# Replacements in a nanobody against a DUF3024 family protein

A tryptophan one residue from the end of the target sequence is the most distinctive feature of this site on a DUF3024 family protein from Comamonadaceae. All structures and reported effects come from computational prediction, not measurement.

Target: MAFSEFEVRRIIKVVAGFVEKRRPPAYVRDQLDLMFSIEGQSVLLRQKRRLMDGEVIERPFAKATWVKTQQVWKLYWQRADLKWHSYEPAAAVSTIEAFCDVVDKDLYRCFWG

Starting nanobody: QVQLVESGGGLVQPGGSLRLSCAASGITGIVLFMGWYRQAPGKQRELVARSPPEGNTEYADSVKGRFTISRDNDKSTVYLQMNSLKPEDTAVYYCNIIEVGRRGISYRESWGQGTQVTVSS

A model of the two together, with the target as the first chain:
């Protein structure tokens, strides 16, 4: 992981707080849950879902990638083609809190549908 | 946009029966859970019965053997058959649905307005 230990702890605090706010009730979580991961310079928001055949899938739906030279988080969303696309309404934000806010508001219904 | 309308509440004597209905409209996603909750004056809302998408229904210990939840998927309606009613069952009963969006990313929790059940001699 490319972030410092301090940076990782701060990112986790912010993103975990957001995830906990948006998570479904505990009794639902076997069927549908929200989580995140940090992968390299990227924070991914992920959904777990149990399909009707019992298969459990886990899919990222939002990503923020830190670009050190520009000092910004570049934002991406996953379209139906399962590829990452730049989130053009707010292609970059300066803070991880702003990433969470953009996803939370979802003004163009790209993240939550 | 989802609307849940409860009916079937009322005044009944101890030992009596009532059947609550909850008609859902405006569902655009996949229904994961349907359930009944109740809230007595001065108390917190509590689970009565919850029907998962598959598997066993969960009942509160206080109603096991007396209450039965059921679903009519064709009518998007959930029922609560309440037998052997006791004064302790007096509460406002609320219908609840958890659905996941068509694309499966978000969930929505919807509540009805409630229907009053009063068990009194």

Numbering is sequential along each chain, not by an antibody scheme. Residues belong to the binder unless marked as the target's. Each design is compared with the parent sequence, the best so far, and its replacements are kept only where stated.

## Ile98 to Leu, Tyr107 to Ile

In CDR3, Ile98 rests on target Tyr27 and Val28, while Tyr107 hydrogen-bonds to the target Arg23 backbone and lies against target Pro24, Pro25 and Leu32. The pair is predicted to disfavor binding. Leu98 keeps its partners, but Ile107 only grazes the target, so the missing ring and hydroxyl are the likelier cause.

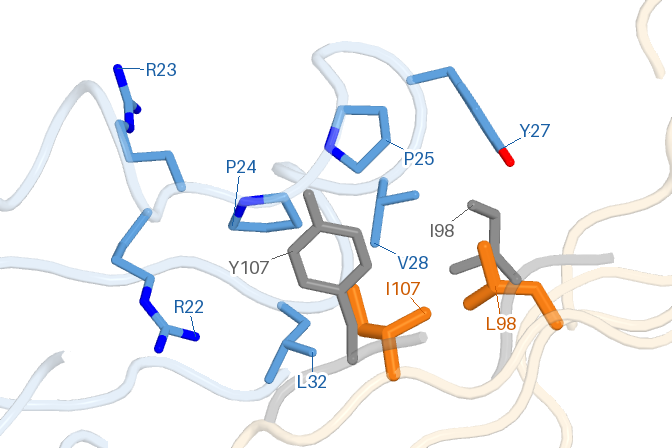
Tyr107 to Ile and Ile98 to Leu near target Arg23, Pro25 and Tyr27, with old side chains gray, new ones orange and target residues blue. Here and below, any dashes link polar atoms that lie close in one sampled model; a bond that most other predictions lack is treated as absent in the text.

## Arg50 to Leu, Glu109 to Asn

Arg50 in CDR2 leans on target Tyr27, which Glu109 in CDR3 brushes. This sequence is predicted to bind much more loosely. No reliable pose emerges, leaving the cause unclear.

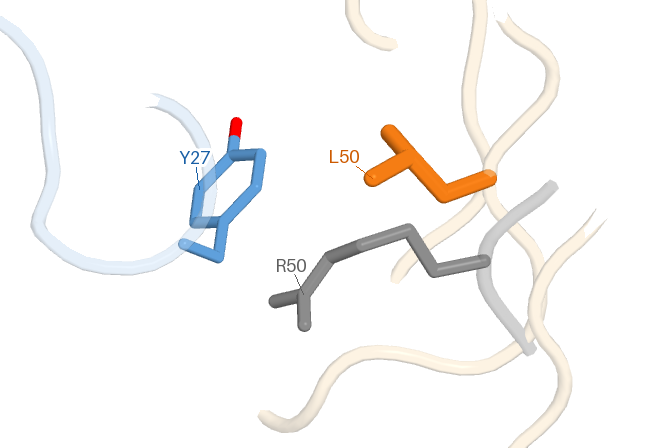
Arg50 to Leu beside target Tyr27.

## Leu32 to Met, Arg103 to Gly, Ile105 to Leu

Leu32 in CDR1 meets target Leu32, Arg103 skims the target's C terminus, and Ile105 contacts target Gln47, Phe61 and Trp112. The variant is annotated as lowering predicted affinity. Met32 shifts to target Gln31, Gly103 makes little contact, and Leu105 packs only against target Phe61. Reduced hydrophobic coverage may contribute.

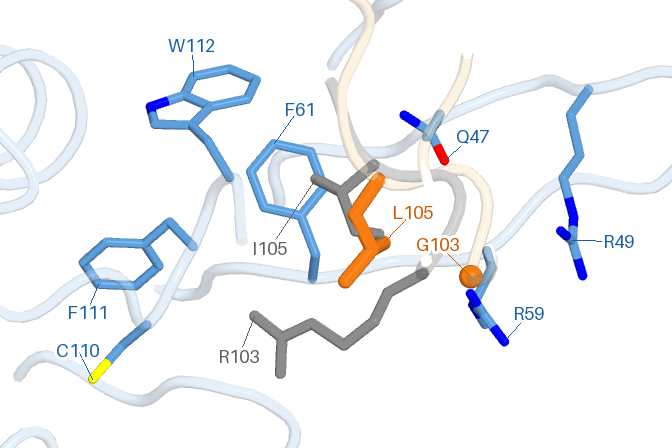
Ile105 to Leu and Arg103 to Gly near target Gln47, Phe61 and Trp112.

## Pro53 to Ile, Arg102 to Pro

Pro53 in CDR2 touches target Gln31; Arg102 in CDR3 has no stable partner. The pair is a predicted upgrade to binding and enters the parent sequence. Ile53 makes no lasting contact, but Pro102 meets target Gly113, and Arg103 gains hydrogen bonds to the backbone of target Gln78 and Cys110. Proline may steady the loop.

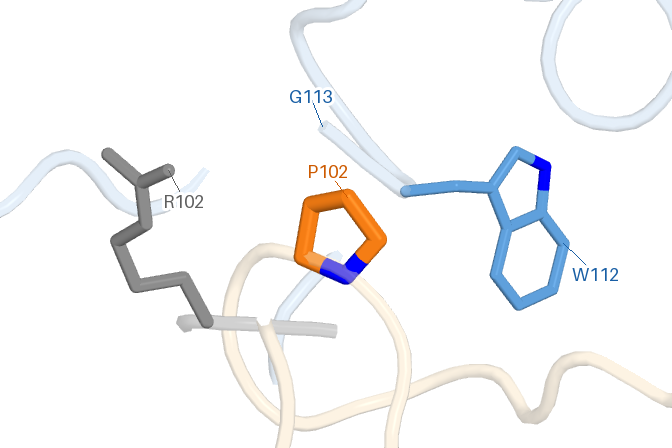
Arg102 to Pro near target Trp112 and Gly113.

## Glu54 to Gly, Gly55 to Arg, Ile105 to Pro

In CDR2, Glu54 grazes target Met52 and Gly55 is unengaged; Ile105 lies against target Gln47, Phe61 and Trp112. Prediction places this design above the parent sequence, which it replaces. Arg55 forms a salt bridge with target Asp30, despite nearby target Arg50, and Pro105 adds target Leu34 to the earlier partners. Gly54 makes only light contact, but Pro52 and Ile53 now engage target Gln31. Both loops appear better seated.

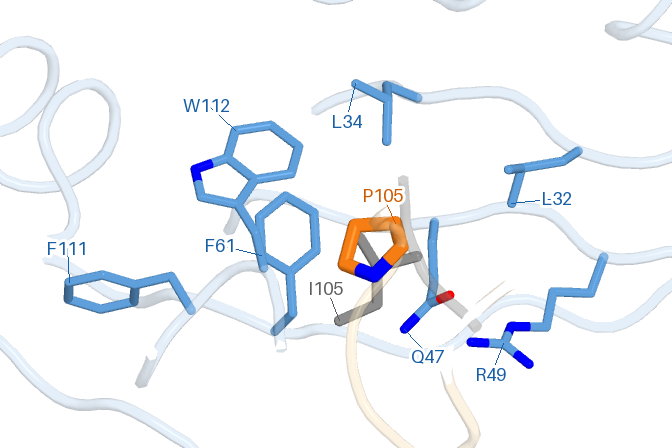
Ile105 to Pro among target Leu34, Gln47, Phe61 and Trp112.

## Phe33 to Tyr, Pro52 to Asp

Phe33 in CDR1 covers target Val28 and Gln31, and Pro52 shares the latter. These replacements strongly disfavor predicted binding. Tyr33 gains a hydrogen bond to the target Tyr27 backbone, but Asp52 disengages and Ile53 loses target Gln31. Unseating CDR2 may outweigh the new bond.

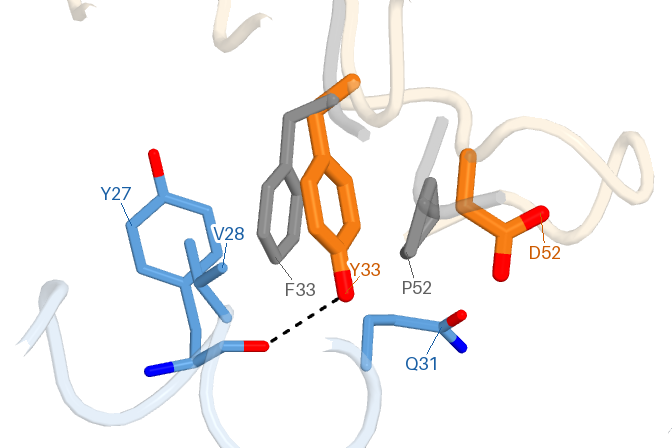
Phe33 to Tyr and Pro52 to Asp near target Tyr27, Val28 and Gln31, with the old binder laid onto the new pose.

## Gly101 to Glu, Pro102 to Asp, Arg103 to Asp

The backbones of Gly101 and Arg103 hydrogen-bond to target Arg49 and Gln47, respectively, and Pro102 grazes target Arg49 and Arg59. This sequence is expected to bind far more loosely. It has no dependable pose; although acids might seem suited to target arginines, they may disrupt the loop's shape.

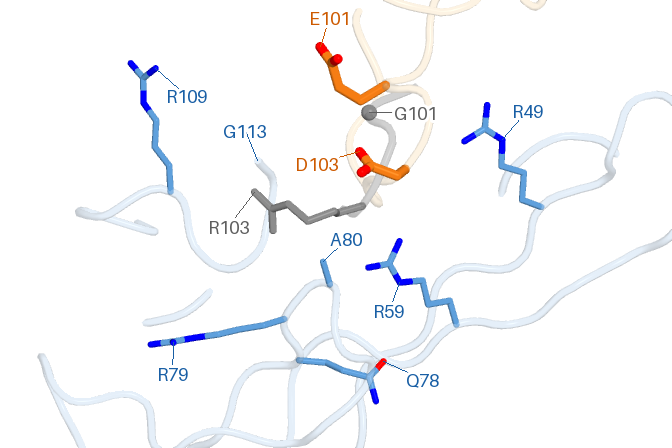
Arg103 to Asp and Gly101 to Glu near target Arg49, Arg59 and Gln78.

## Arg55 to Lys, Ile98 to Met, Gly101 to Lys

Arg55 pairs with target Asp30, Ile98 touches target Tyr27, and Gly101 bonds to target Arg49. The variant is annotated as sharply lowering predicted affinity. Lys55 preserves the salt bridge, but Met98 makes scant contact, and Lys101 loses its bond and approaches target Arg109. Charge repulsion and a displaced CDR3 are plausible causes.

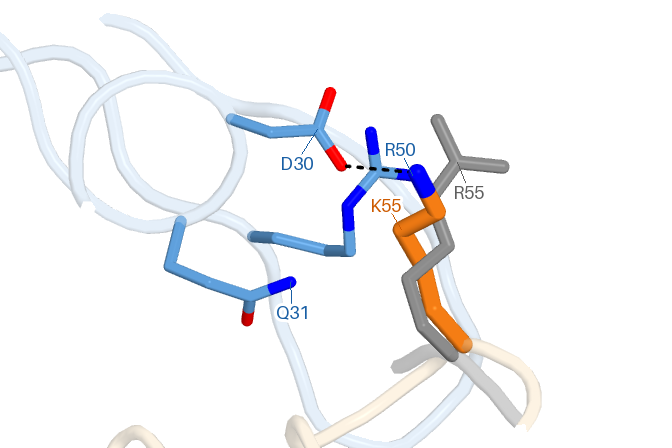
Arg55 to Lys near target Asp30, Gln31 and Arg50.

## Phe33 to Val, Ile98 to Val, Ser106 to Arg

Phe33 contacts target Val28 and Gln31, Ile98 contacts target Tyr27, and Ser106 pairs backbone to backbone with target Trp112. The set is a predicted upgrade and becomes the parent sequence. Arg106 keeps that pairing and adds a salt bridge to target Asp106 and a hydrogen bond to the target Gly113 backbone, despite nearby target Arg109. Val33 makes little contact, while Val98, Asn96 and Glu109 gather around target Tyr27. Charge pairing and a closer fit may both help.

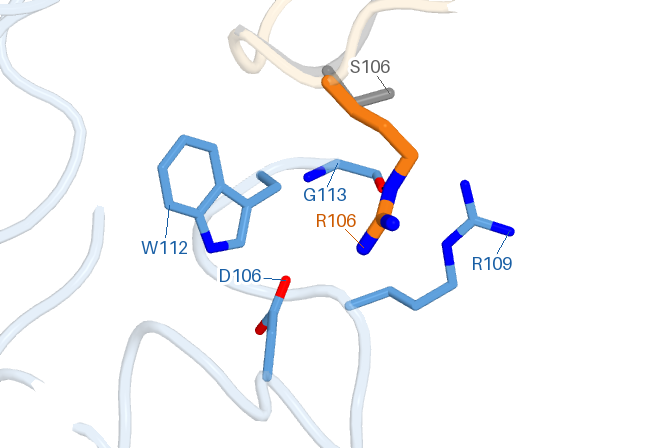
Ser106 to Arg near target Asp106, Arg109, Trp112 and Gly113.

## Leu32 to Asn, Gly54 to Tyr, Arg106 to Trp

Leu32 touches target Gln31 and Leu32, Gly54 skims target Arg50 to Met52, and Arg106 pairs with target Asp106. Prediction places the design far below the parent sequence. Asn32 and Tyr54 engage target Gln31, but Pro52 and Ile53 lose it, and Trp106 retains only packing on target Trp112. Added bulk apparently cannot compensate for the lost contacts.

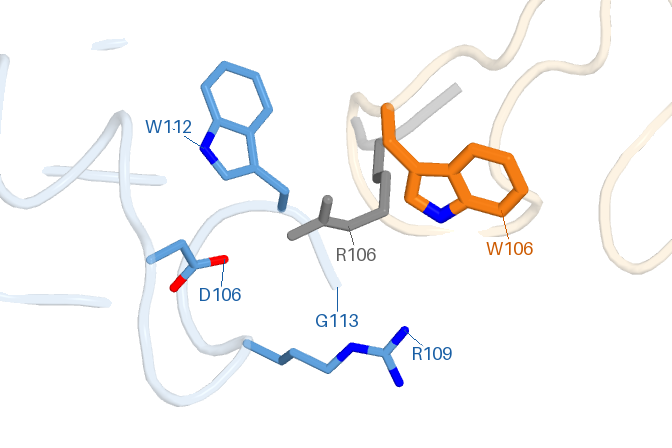
Arg106 to Trp near target Asp106 and Trp112.

## Gly54 to Lys, Arg103 to Lys, Tyr107 to Phe

Gly54 lies near target Met52, Arg103 bonds to target Gln47, Arg49 and Gln78, and Tyr107 covers target Pro24, Pro25 and Leu32. The replacements strongly disfavor modelled binding. Lys103 bonds only to target Gln47, and Phe107 loses target Leu32. Lys54 reaches target Met52, but Pro52 and Ile53 lose packing, suggesting that a side chain here crowds CDR2.

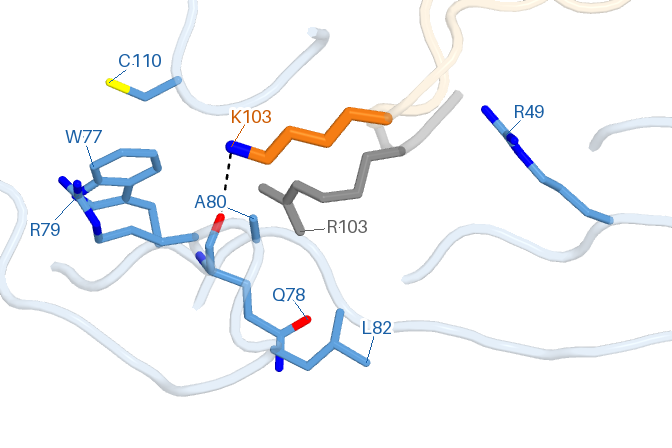
Arg103 to Lys near target Arg49, Gln78 and Cys110.

## Gly54 to Asn, Gly104 to Arg, Tyr107 to Arg

Gly54 makes light contact, the Gly104 backbone bonds to target Arg49, and Tyr107 covers the target's two prolines. This sequence is predicted to bind much more loosely. No credible pose results, perhaps because the new arginines face an already arginine-rich surface.

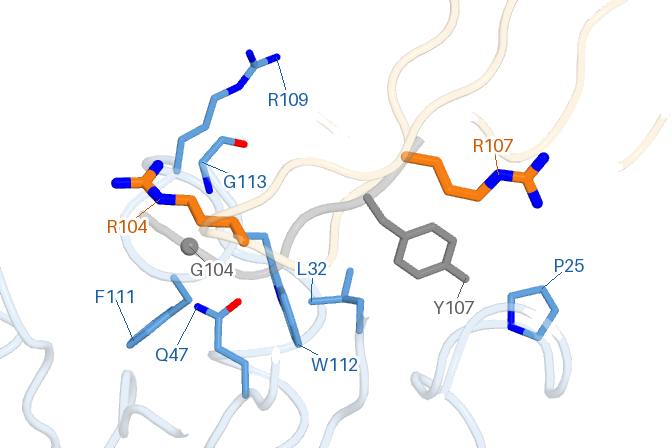
Gly104 to Arg and Tyr107 to Arg near target Pro25, Gln47 and Arg109.

## Arg55 to Glu, Pro102 to Tyr

Arg55 sits between target Asp30 and Arg50, and Pro102 brushes target Arg49. The variant is annotated as roughly preserving predicted affinity, and the parent sequence stays. Glu55 forms a salt bridge with target Arg50 instead, and the Tyr102 backbone bonds to target Arg59. Either charge at position 55 seems to find one partner and one repelling neighbor.

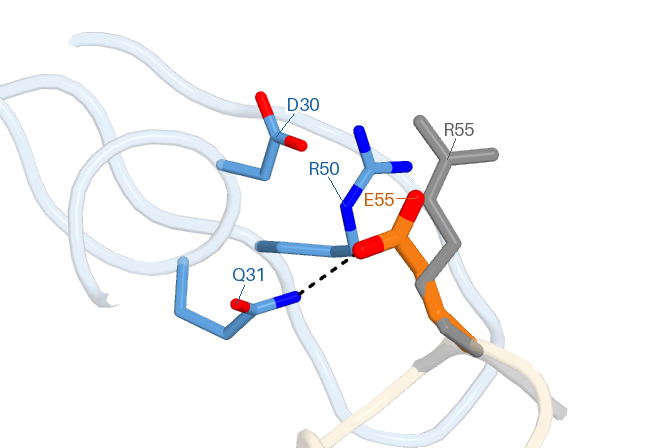
Arg55 to Glu near target Asp30, Gln31 and Arg50.

## Val98 to Thr, Glu109 to Gly

Val98 rests on target Tyr27 and Val28, and Glu109 hydrogen-bonds to the same tyrosine. The pair is a large predicted downgrade. The pose is unresolved, but a more polar residue at 98 and no side chain at 109 could leave that ring poorly held.

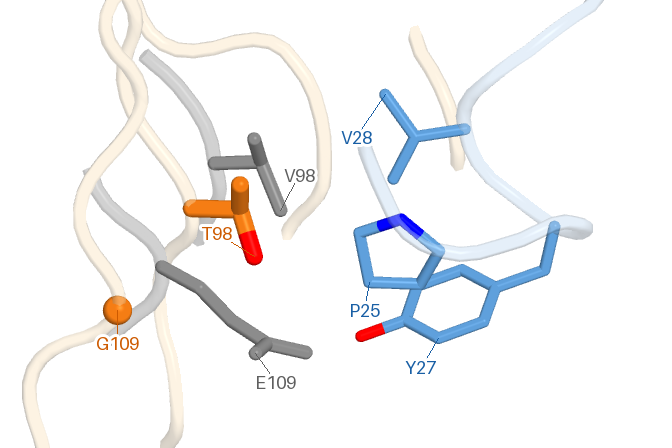
Val98 to Thr and Glu109 to Gly near target Tyr27 and Val28.

## Leu32 to Phe, Arg106 to His

Leu32 contacts target Gln31 and Leu32; Arg106 links target Asp106, Trp112 and Gly113. Prediction puts this design far below the parent sequence. No reliable pose is found, though histidine, shorter and mostly neutral, is unlikely to sustain the salt bridge.

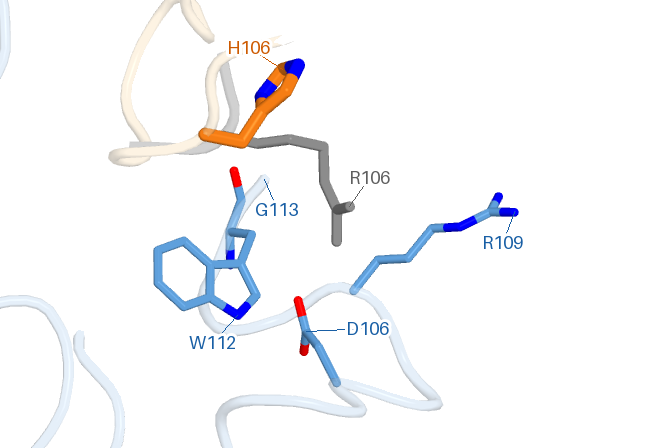
Arg106 to His near target Asp106, Arg109 and Trp112.

## Val33 to Ser, Arg55 to Trp

Val33 grazes target Gln31, and Arg55 pairs with target Asp30. The replacements are predicted to strongly disfavor binding. Ser33 touches target Tyr27, Trp55 meets target Asp30 without a salt bridge, and Ile53 leaves target Leu51 and Met52. The bulky ring may displace CDR2.

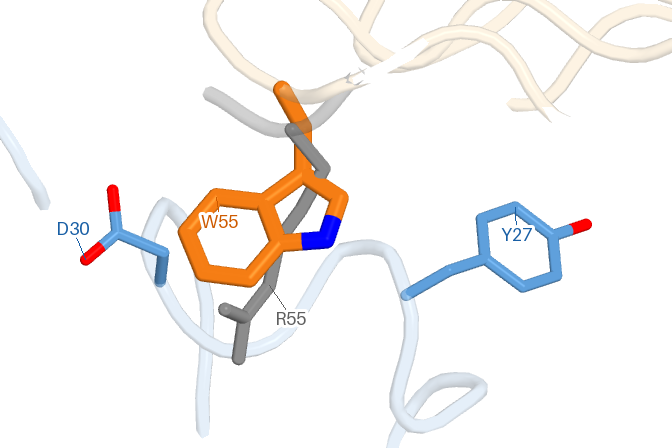
Arg55 to Trp near target Tyr27 and Asp30, with the old binder laid onto the new pose.

## Pro102 to Ser, Arg106 to Ile

Pro102 lightly touches target Arg49, and Arg106 engages target Asp106 and Trp112. This sequence is expected to bind far more loosely. Without a dependable pose, lost charge and a more flexible loop remain conjectures.

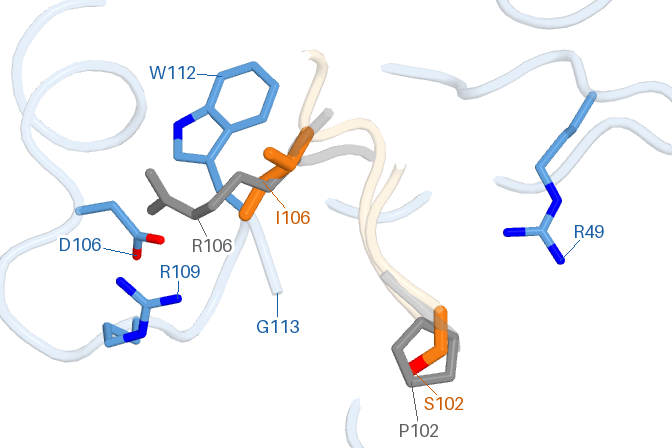
Arg106 to Ile and Pro102 to Ser near target Arg49, Asp106 and Trp112.

## Arg55 to Glu, Arg106 to Met

Arg55 and Arg106 pair with target Asp30 and Asp106, respectively. The variant is annotated as greatly lowering predicted affinity. Neither new residue forms a salt bridge, although Met106 packs against target Arg22, Phe61, Phe111 and Trp112. Since Glu55 is tolerated alongside Tyr102, losing Arg106 is the likelier cause.

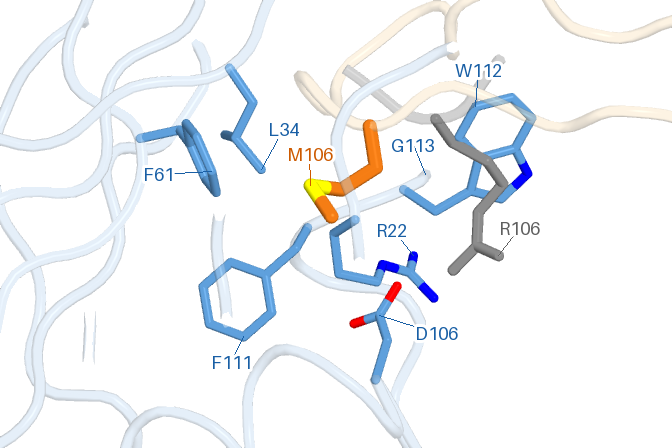
Arg106 to Met near target Phe61, Asp106, Phe111 and Trp112.

## What the target favors

The best design, predicted to bind far better than the start and with a confident interface, carries Val33, Ile53, Gly54, Arg55, Val98, Pro102, Pro105 and Arg106.

Final nanobody: QVQLVESGGGLVQPGGSLRLSCAASGITGIVLVMGWYRQAPGKQRELVARSPIGRNTEYADSVKGRFTISRDNDKSTVYLQMNSLKPEDTAVYYCNIVEVGPRGPRYRESWGQGTQVTVSS

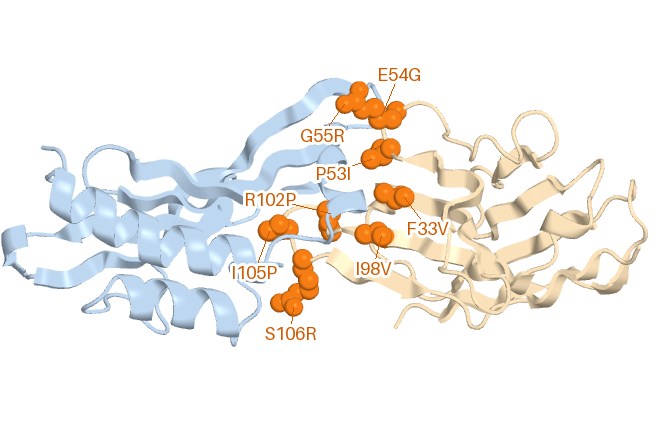
The final complex, with the target pale blue, the binder pale orange and side chains that differ from the start as orange spheres.

The predictions favor an interface led by CDR3, although every replacement comes with others and none is isolated. They favor arginine at 106 for target Asp106 and the C terminus, proline at 105 against target Leu34, Phe61 and Trp112, and tyrosine at 107 over the target's prolines. Gly101, Arg103 and Gly104 supply backbone hydrogen bonds to target Gln47 and Arg49. Target Tyr27 suits a small hydrophobic residue at 98, with Asn96 and Glu109 as polar partners.

Around target Gln31, the predictions favor Leu32, Pro52 and Ile53, followed by glycine at 54 and a charged residue at 55. They argue against side chains at 54, charges at 101 or 104, an acidic CDR3 tip, and exchanging the salt bridge at 106 for hydrophobic packing.